# Side-chain swaps in an antibody Fv against riboflavin synthase

The target is riboflavin synthase.

Target sequence: MFSGIVEGTGKARYSAGKLYVELPFEVKPGDSVAVNGACLTVVEFDGKTAVFDVGEETLKRTNLREARLVNLERALKLGDRLDGHIVTGHVDGTIRFITARRSGNTTWMAFEMPRERWGIAEKGSIALNGVSLTVARVEANRFWIQVIPYTLEVTNLGHLRPGDRVNYEIDVLARYVKRIMEAGV

Starting Fv, with the heavy chain (HC) and light chain (LC) each numbered sequentially: VH: QVHLQQSGAELLRPGTSVKMSCKASGYTFTDYNYGWTKQRPGHGLEWIGDIFPELDVVNYNEKFKGKATLTADKSSSTAYMQFSSLTSEDSAIYYCARFDMLVVNRRLDYYWGQGTSVTVSS VL: DIILTQDELSNPVTSGESVSISCRSSKSLYLKPLGNQLNWFLQRPGQSPQLLIYLASKRASGVSDRFSGSGSGTDFTLEISRVKAEDVGVYYCQQSAKVPYTFGGGTKLEIK

This is the structural model for those sequences.
């Protein structure tokens, strides 16, 4: 479990089923780390670079094969603050970044609607590359988030280019509400 | 061809209101922000505010909040600024400009209209 | 509010010379990773302002390579090489780092 509050970024390289990531914090083998929002288990750590095994299904669902700079968050401990929302680290897929515009003191960023359109609601939460964000506007084929300068500084969102694939995770609360509505409760 | 056509000069009495227009052509209106700037002789340039019509998001210089009202009409590709309770200090040239402040390493596109001269006479 | 200070040029400039125009900010204009949020505009007599430089150092489309911008954080410079008659006007720096966006007082360039 994660909060979607990124602790920092790190350089990443995928090779032969393994992801090599420079971490801004200490870890040990067996620890869980969200890498662009994907929950991965540390295989080894040399004090700078962590190695993770990445399976074929994870590669299909995520941008980890091509990622060069990734957002990083350690798993929540009991008693930690949940300043974002509940993020499981089970990435649902990728969507493309469309465009960004600065307006006033914030940046508005547009993304393609995911397959799970029911999971995108104004004022609802979504995780993008592991960053907990509030959906500000919803359009037929895209949605907008509003990002403050701090988030652009400490995450990889400020480095996105149009067409880049971004990992997304639908808010688990929206998923349970959809399941309950389908069950007729 | 990119063009911003602003409304004509205005001669107005104190205490009245004025609504200036800025009509865009030659590009997609909703792809840009539209800013308004005041220029009085000897006073340089002063930013009033801007509007992002796609999302109907407006930012004001606090000095002009309540004085200026920014709107946009997507169907006519026109941005508007209304000034209320005019005084002689509102006599100035008012420029609209379209601009696009994209993510890092993107080219900034910034284009100014010809200006609207407002004269408030007592 | 972020205050931008521009120095006046003391004398008209001789055609063909180089000139430097300074802009100093009361606060850093650097927004990581967006860069230095400083623009330079030229307003020629009787005309609307024209963008010359953005992000402190990038030339706008169609702007002569005689114009170059430099600096970071709080101190910025516009360089104009081989000054021509067409360069006459008022040069403004502008910050877009924080609302309200602000302009420098302008630096008038005249040729003798």
């Amino acid at each position: 479990m994660f909060s979607g509050i990124v602790e920092g970024t790190g350089k990443a390289r995928y090779s032969a089923g393994k992801l090599y990531v420079e971490l801004p914090f200490e870890v040990k083998p067996g620890d869980s780390v969200a890498v662009n929002g994907a929950c991965l288990t540390v295989v080894e750590f040399d004090g700078k670079t962590a190695v993770f095994d990445v399976g074929e299904e994870t590669l299909k669902r995520t941008n980890l094969r091509e990622a060069r700079l990734v957002n990083l968050e350690r798993a929540l401990k009991l008693g930690d603050r949940l300043d974002g929302h509940i993020v499981t680290g089970h990435v649902d897929g990728t969507i493309r970044f469309i465009t960004a515009r600065r307006s006033g003191n914030t940046t508005w960023m547009a993304f393609e609607m995911p397959r799970e359109r029911w999971g995108i609601a104004e004022k609802g939460s979504i995780a993008l590359n592991g960053v907990s964000l509030t959906v500000a506007r919803v359009e037929a084929n895209r949605f907008w988030i509003q990002v403050i300068p701090y988030t652009l500084e400490v995450t990889n969102l400020g480095h996105l280019r149009p067409g880049d694939r971004v990992n997304y995770e639908i808010d688990v609360l929206a998923r349970y509400v959809k399941r309950i509505m389908e069950a007729g409760v | 061809q990119v063009h911003l056509q602003q409304s004509g000069a205005e001669l107005l009495r104190p205490g009245t209101s004025v609504k200036m227009s800025c009509k865009a052509s030659g590009y997609t209106f909703t792809d840009y922000n539209y800013g308004w700037t005041k220029q009085r002789p000897g006073h340089g340039l002063e930013w009033i505010g801007d509007i992002f019509p796609e999302l109907d998001v407006v930012n004001y210089n606090e000095k002009f909040k309540g004085k200026a009202t920014l709107t946009a009409d997507k169907s006519s590709s026109t941005a508007y600024m209304q000034f209320s309770s005019l005084t002689s200090e509102d006599s100035a040239i008012y420029y609209c400009a379209r601009f696009d402040m994209l993510v890092v390493n993107r080219r900034l596109d910034y284009y100014w209209g010809q200006g609207t001269s407002v004269t408030v006479s007592s | 509010d972020i205050i931008l200070t521009q120095d006046e040029l003391s004398n008209p400039v001789t055609s063909g010379e180089s000139v430097s125009i300074s802009c100093r900010s009361s606060k850093s204009l650097y927004l990581k990773p967006l860069g230095n949020q400083l623009n330079w505009f030229l307003q020629r007599p009787g005309q609307s302002p024209q963008l010359l430089i953005y992000l402190a150092s990038k030339r706008a489309s169609g702007v002569s390579d005689r114009f170059s911008g430099s600096g970071s954080g709080t101190d910025f410079t516009l360089e104009i090489s081989r000054v021509k008659a067409e360069d006459v006007g008022v040069y403004y720096c502008q910050q877009s780092a924080k609302v309200p966006y602000t302009f420098g007082g302008g630096t008038k360039l005249e040729i003798k």

All structures and binding changes described here are computational predictions, not experimental observations.

## 1. HC R106H

Swapping HC R106 for histidine leaves predicted binding about the same as in the starting design, which is the first baseline. Neither side chain keeps a steady contact with the target from this position in CDR-H3, which may explain why the positive charge is dispensable. Nearby, HC V104 gains packing against target L160, without a net benefit. The swap is not kept.

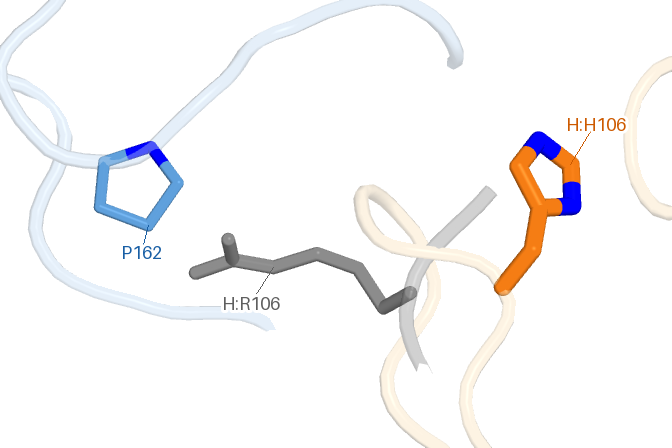
HC R106H is shown with target P162, with the old side chain in gray, the new one in orange and the target in blue. Here and below, any dashes link polar atoms that lie close in one sampled model; the text goes by what most predictions agree on, which may be fewer bonds.

## 2. HC L55F

With HC L55F, the modelled interface deteriorates. The leucine, in CDR-H2, rests against target W108, R137 and W144, and phenylalanine reaches the same residues. Its neighbor HC E54 loses a salt bridge to target R142 and gains a backbone hydrogen bond to target R137.

The larger, rigid ring finds no additional partner and may shift the loop, although the contacts do not establish this as the cause. The baseline retains leucine.

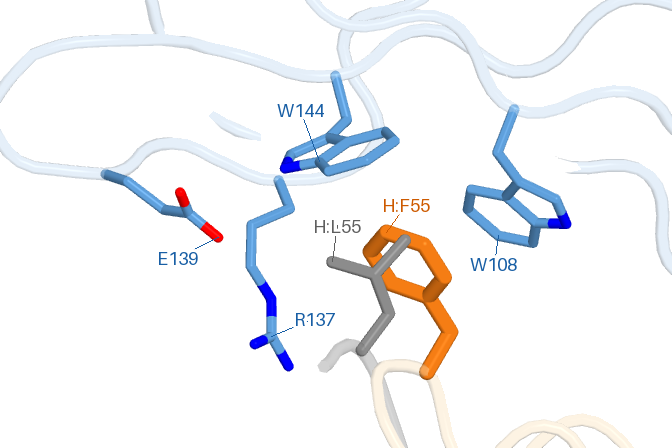
HC L55F is shown with target W108, R137, E139 and W144.

## 3. HC D100Q

HC D100Q is a better predicted binder than the baseline. The aspartate, in CDR-H3, forms a salt bridge with target R101, whereas glutamine packs against that arginine. Elsewhere, LC Y101 gains packing on target G104. HC N33 loses its hydrogen bond to the backbone of target R102, and LC P33 loses contact with target G158.

A salt bridge is not automatically an advantage, because both charged groups must shed water to form it. A longer, neutral side chain may lie against the arginine at a lower cost. HC D100Q is carried forward in the new baseline.

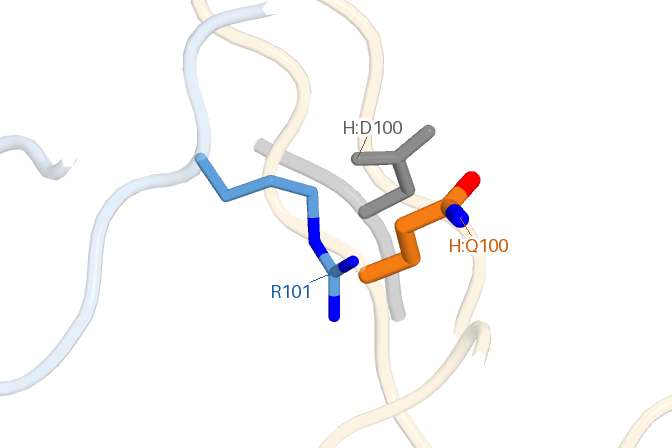
HC D100Q is shown with target R101.

## 4. LC P33M

LC P33M brings no appreciable change in predicted binding. In the baseline, this CDR-L1 proline packs against target L152 and E153, both in a helix. Methionine keeps E153 and reaches target G158 and H159, but gives up L152. The flexible side chain appears to exchange one patch of surface for another of similar value, and the proline stays.

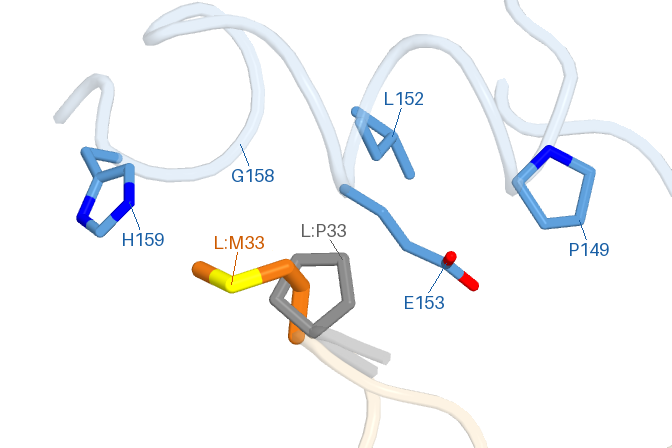
LC P33M is shown with target P149, L152, E153, G158 and H159.

## 5. HC M101E

By the model, HC M101E is about as likely to bind as the baseline. The methionine, in CDR-H3, packs against target R102, and the two residues share a backbone-to-backbone hydrogen bond. Glutamate preserves both interactions. Although it puts a negative charge beside an arginine, no salt bridge appears, and the backbone bond needs no particular side chain. The baseline is unchanged.

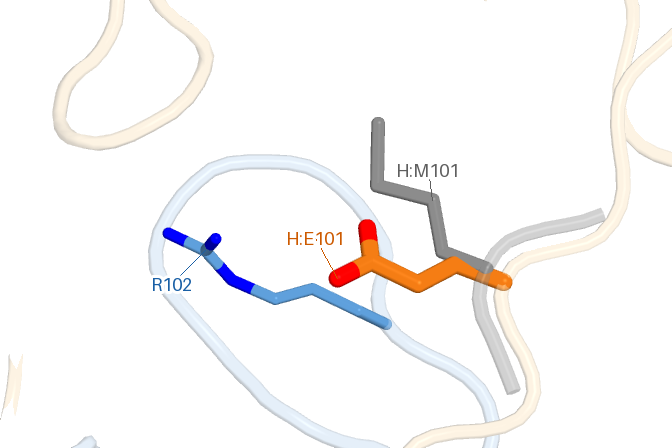
HC M101E is shown with target R102.

## 6. HC M101Y

Tyrosine at the same position, HC M101Y, gives neither a predicted gain nor a loss. It too retains the backbone hydrogen bond and the packing with target R102. In addition, HC V103 comes against target R101, and LC L34 against target R102, to no net effect.

Nonpolar, acidic and aromatic side chains thus perform alike here, suggesting that the position tolerates varied chemistry. Methionine remains.

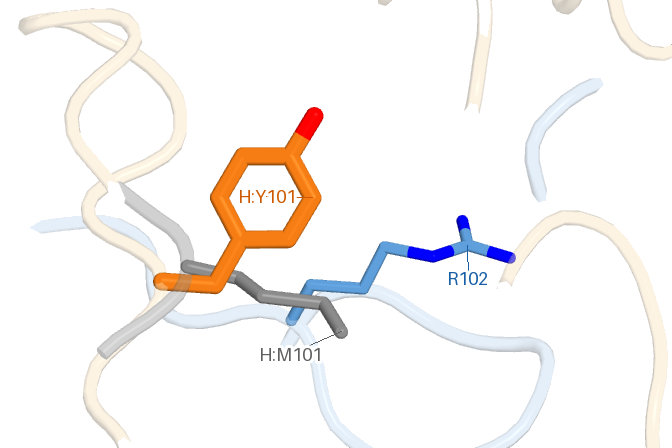
HC M101Y is shown with target R102.

## 7. LC V99T

The modelled interface holds steady with LC V99T. The CDR-L3 valine sits against the target loop residues G104 and N105, with a backbone hydrogen bond to N105. Threonine, which has nearly the same shape, keeps these contacts and adds a side-chain hydrogen bond to N105. That bond may simply replace one the hydroxyl would otherwise make with water. The swap is not adopted.

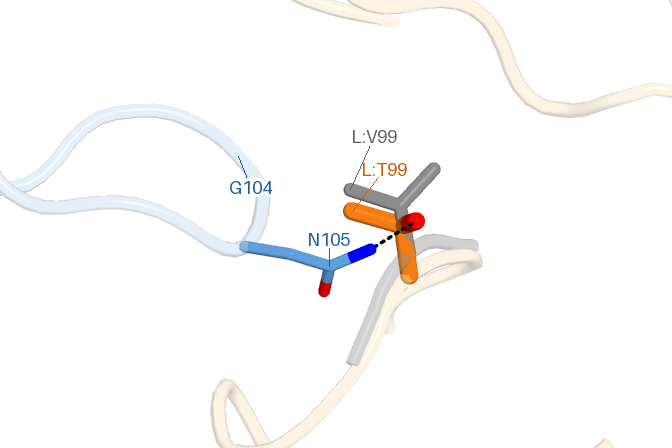
LC V99T is shown with target G104 and N105.

## 8. HC D31Q

After HC D31Q, predicted binding is essentially unchanged. This CDR-H1 residue forms a hydrogen bond to target R101 through its backbone, and glutamine does so just as aspartate does. Because the contact does not use the side chain, removing the charge plausibly matters little. The baseline keeps aspartate.

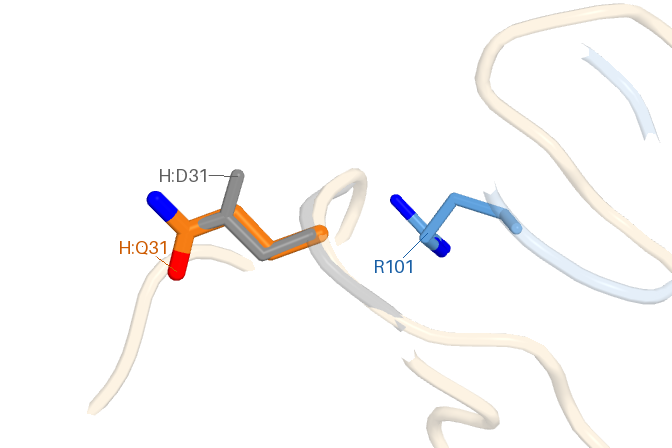
HC D31Q is shown with target R101.

## 9. HC F52Y

HC F52Y makes the design a poorer predicted binder. The phenylalanine, in CDR-H2, packs against target R101, while tyrosine forms a hydrogen bond to it instead. Packing also appears between HC V103 and target R101, and between LC L34 and target R102, but the design still falls behind.

The hydroxyl seems to trade useful ring contact for a polar interaction that is worth less at this site. The swap is discarded.

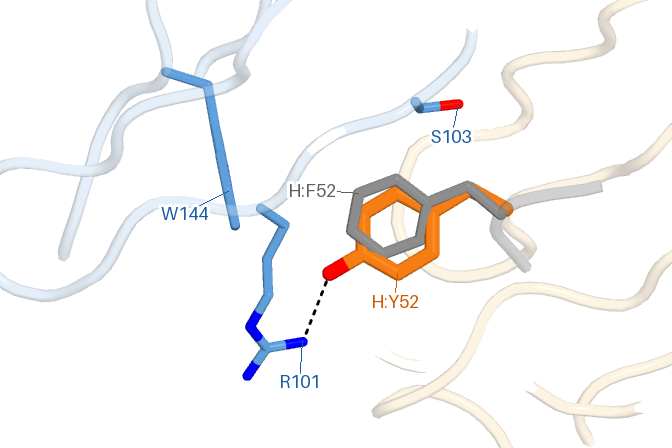
HC F52Y is shown with target R101, S103 and W144.

## 10. HC F52W

Predicted binding is stronger with HC F52W. Tryptophan keeps the packing that phenylalanine makes against target R101 and extends it to target S103, W108 and W144. Other binder residues also gain packing: HC L55 with target E139, HC V103 with target R101, and HC V104 with target T99.

The broader indole ring probably fills the space between the arginine and the target's tryptophans more completely. Together with the tyrosine result, this suggests that the site rewards ring surface more than an added hydrogen bond. HC F52W joins HC D100Q in the baseline.

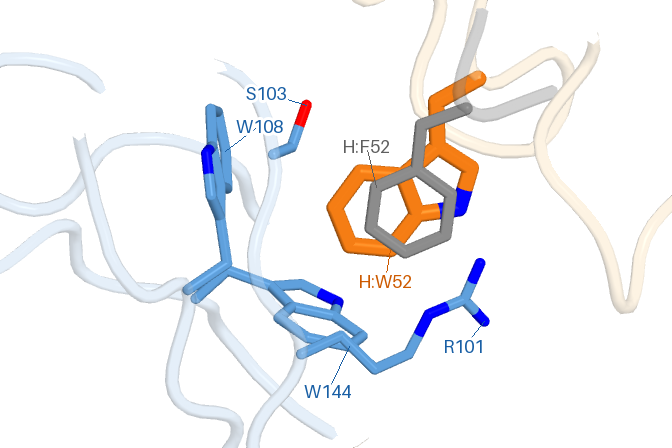
HC F52W is shown with target R101, S103, W108 and W144.

## 11. LC P33M

On the updated baseline, LC P33M again leaves the modelled interface no better or worse. Here proline packs only against target L152. Methionine holds that contact and adds target G158 and H159. The contacts do not explain why this wider reach brings no benefit, though ordering a flexible side chain may offset it. Proline is retained.

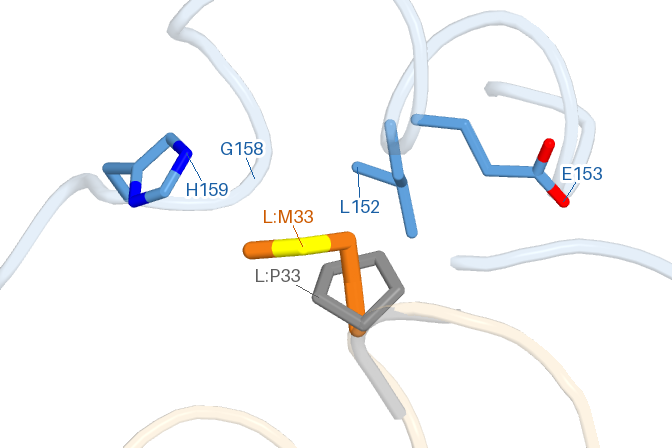
LC P33M is shown with target L152, E153, G158 and H159.

## 12. HC Y32P

The design with HC Y32P is a comparable predicted binder to the baseline. Both tyrosine and proline only graze target R101 from CDR-H1, but the surrounding contacts rearrange. HC D31 gains a salt bridge to target R101, HC V103 packs against target R102, and HC V104 reaches target R161. Meanwhile, HC M101 loses its backbone hydrogen bond and packing with target R102, and HC L102 loses contact with target R101.

Proline restricts the backbone and may reposition the adjacent loops, with gains and losses roughly cancelling. The swap is not carried forward.

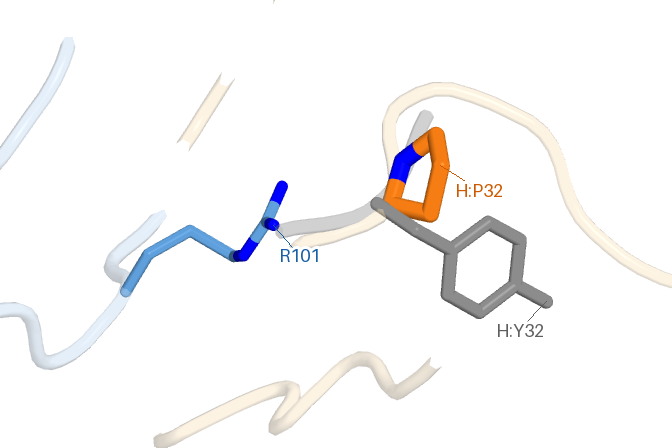
HC Y32P is shown with target R101.

## 13. HC L55I

HC L55I has little effect on predicted binding. Like leucine, isoleucine packs against target W108, R137 and W144 and forms a backbone hydrogen bond to R137. Only the packing with target E139 is lost. Given the predicted loss with phenylalanine on the starting design, the site appears to suit a medium-sized aliphatic side chain, whatever its branching. Leucine stays.

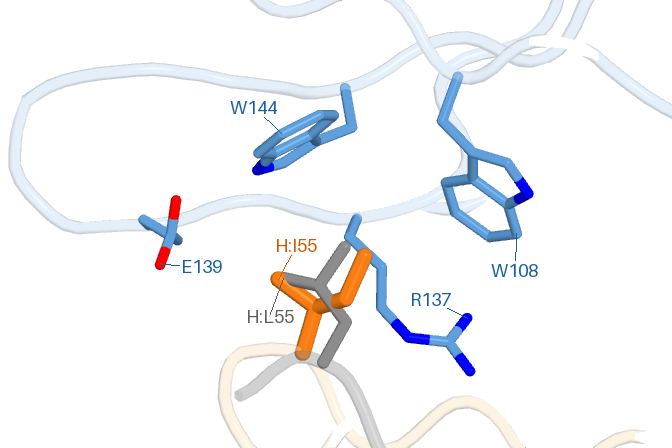
HC L55I is shown with target W108, R137, E139 and W144.

## 14. HC Q100M

With HC Q100M, the model finds binding about as likely as before. Methionine packs against target R101, as glutamine does. Their similar performance suggests that the amide is not essential, and that the earlier gain over aspartate comes from added length, loss of charge or both. The baseline keeps glutamine.

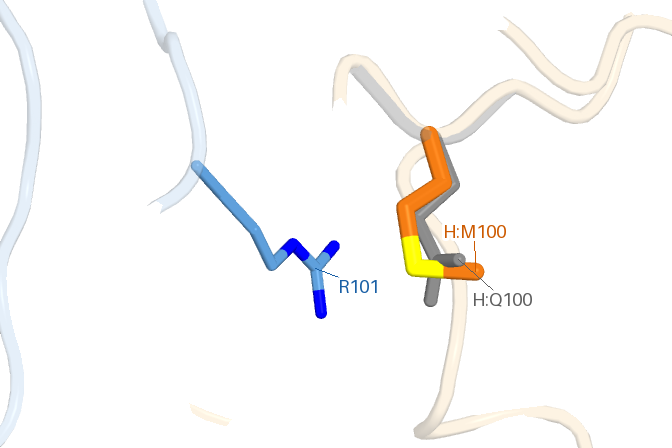
HC Q100M is shown with target R101.

## Final design and target preferences

The best design is HC F52W+D100Q, with the LC unchanged. It is a far better predicted binder than the starting Fv, and its interface is modelled with confidence.

Final sequence: VH: QVHLQQSGAELLRPGTSVKMSCKASGYTFTDYNYGWTKQRPGHGLEWIGDIWPELDVVNYNEKFKGKATLTADKSSSTAYMQFSSLTSEDSAIYYCARFQMLVVNRRLDYYWGQGTSVTVSS VL: DIILTQDELSNPVTSGESVSISCRSSKSLYLKPLGNQLNWFLQRPGQSPQLLIYLASKRASGVSDRFSGSGSGTDFTLEISRVKAEDVGVYYCQQSAKVPYTFGGGTKLEIK

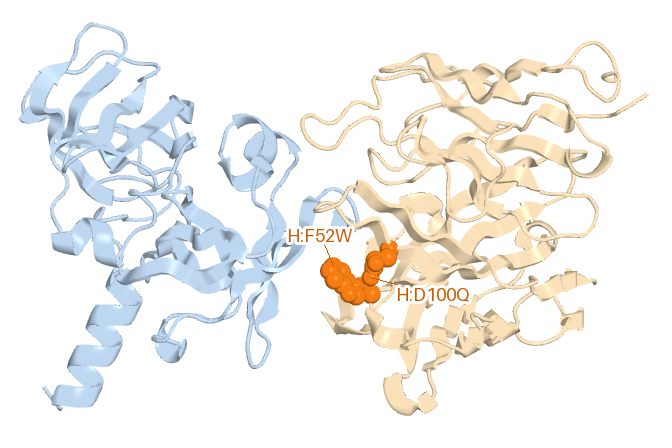
The whole final complex is shown with the target in pale blue, the binder in pale orange and the side chains that differ from the start as orange spheres.

The modelled interface centers on the target strand from F97 to S103 and the neighboring W108 and W144. The predictions favor packing around target R101, with tryptophan at HC 52, which also reaches both target tryptophans, and a long, neutral side chain such as glutamine or methionine at HC 100. At HC 55, they favor leucine or isoleucine against target W108, R137 and W144.

Other contacts come from positions that are not varied here, so their preferences are untested. HC V103 and V104 lie along the strand, LC Q37 and S96 form hydrogen bonds to target R102, HC N59 bonds to target S103, and LC Y101 bonds to the backbone of target G104. HC 31, 32, 101 and 106 and LC 33 and 99 tolerate the alternatives tried without a predicted gain.

The predictions disfavor tyrosine at HC 52, phenylalanine at HC 55 and aspartate at HC 100. Across these trials, they favor well-fitted packing near target R101 over an extra hydrogen bond or salt bridge to it.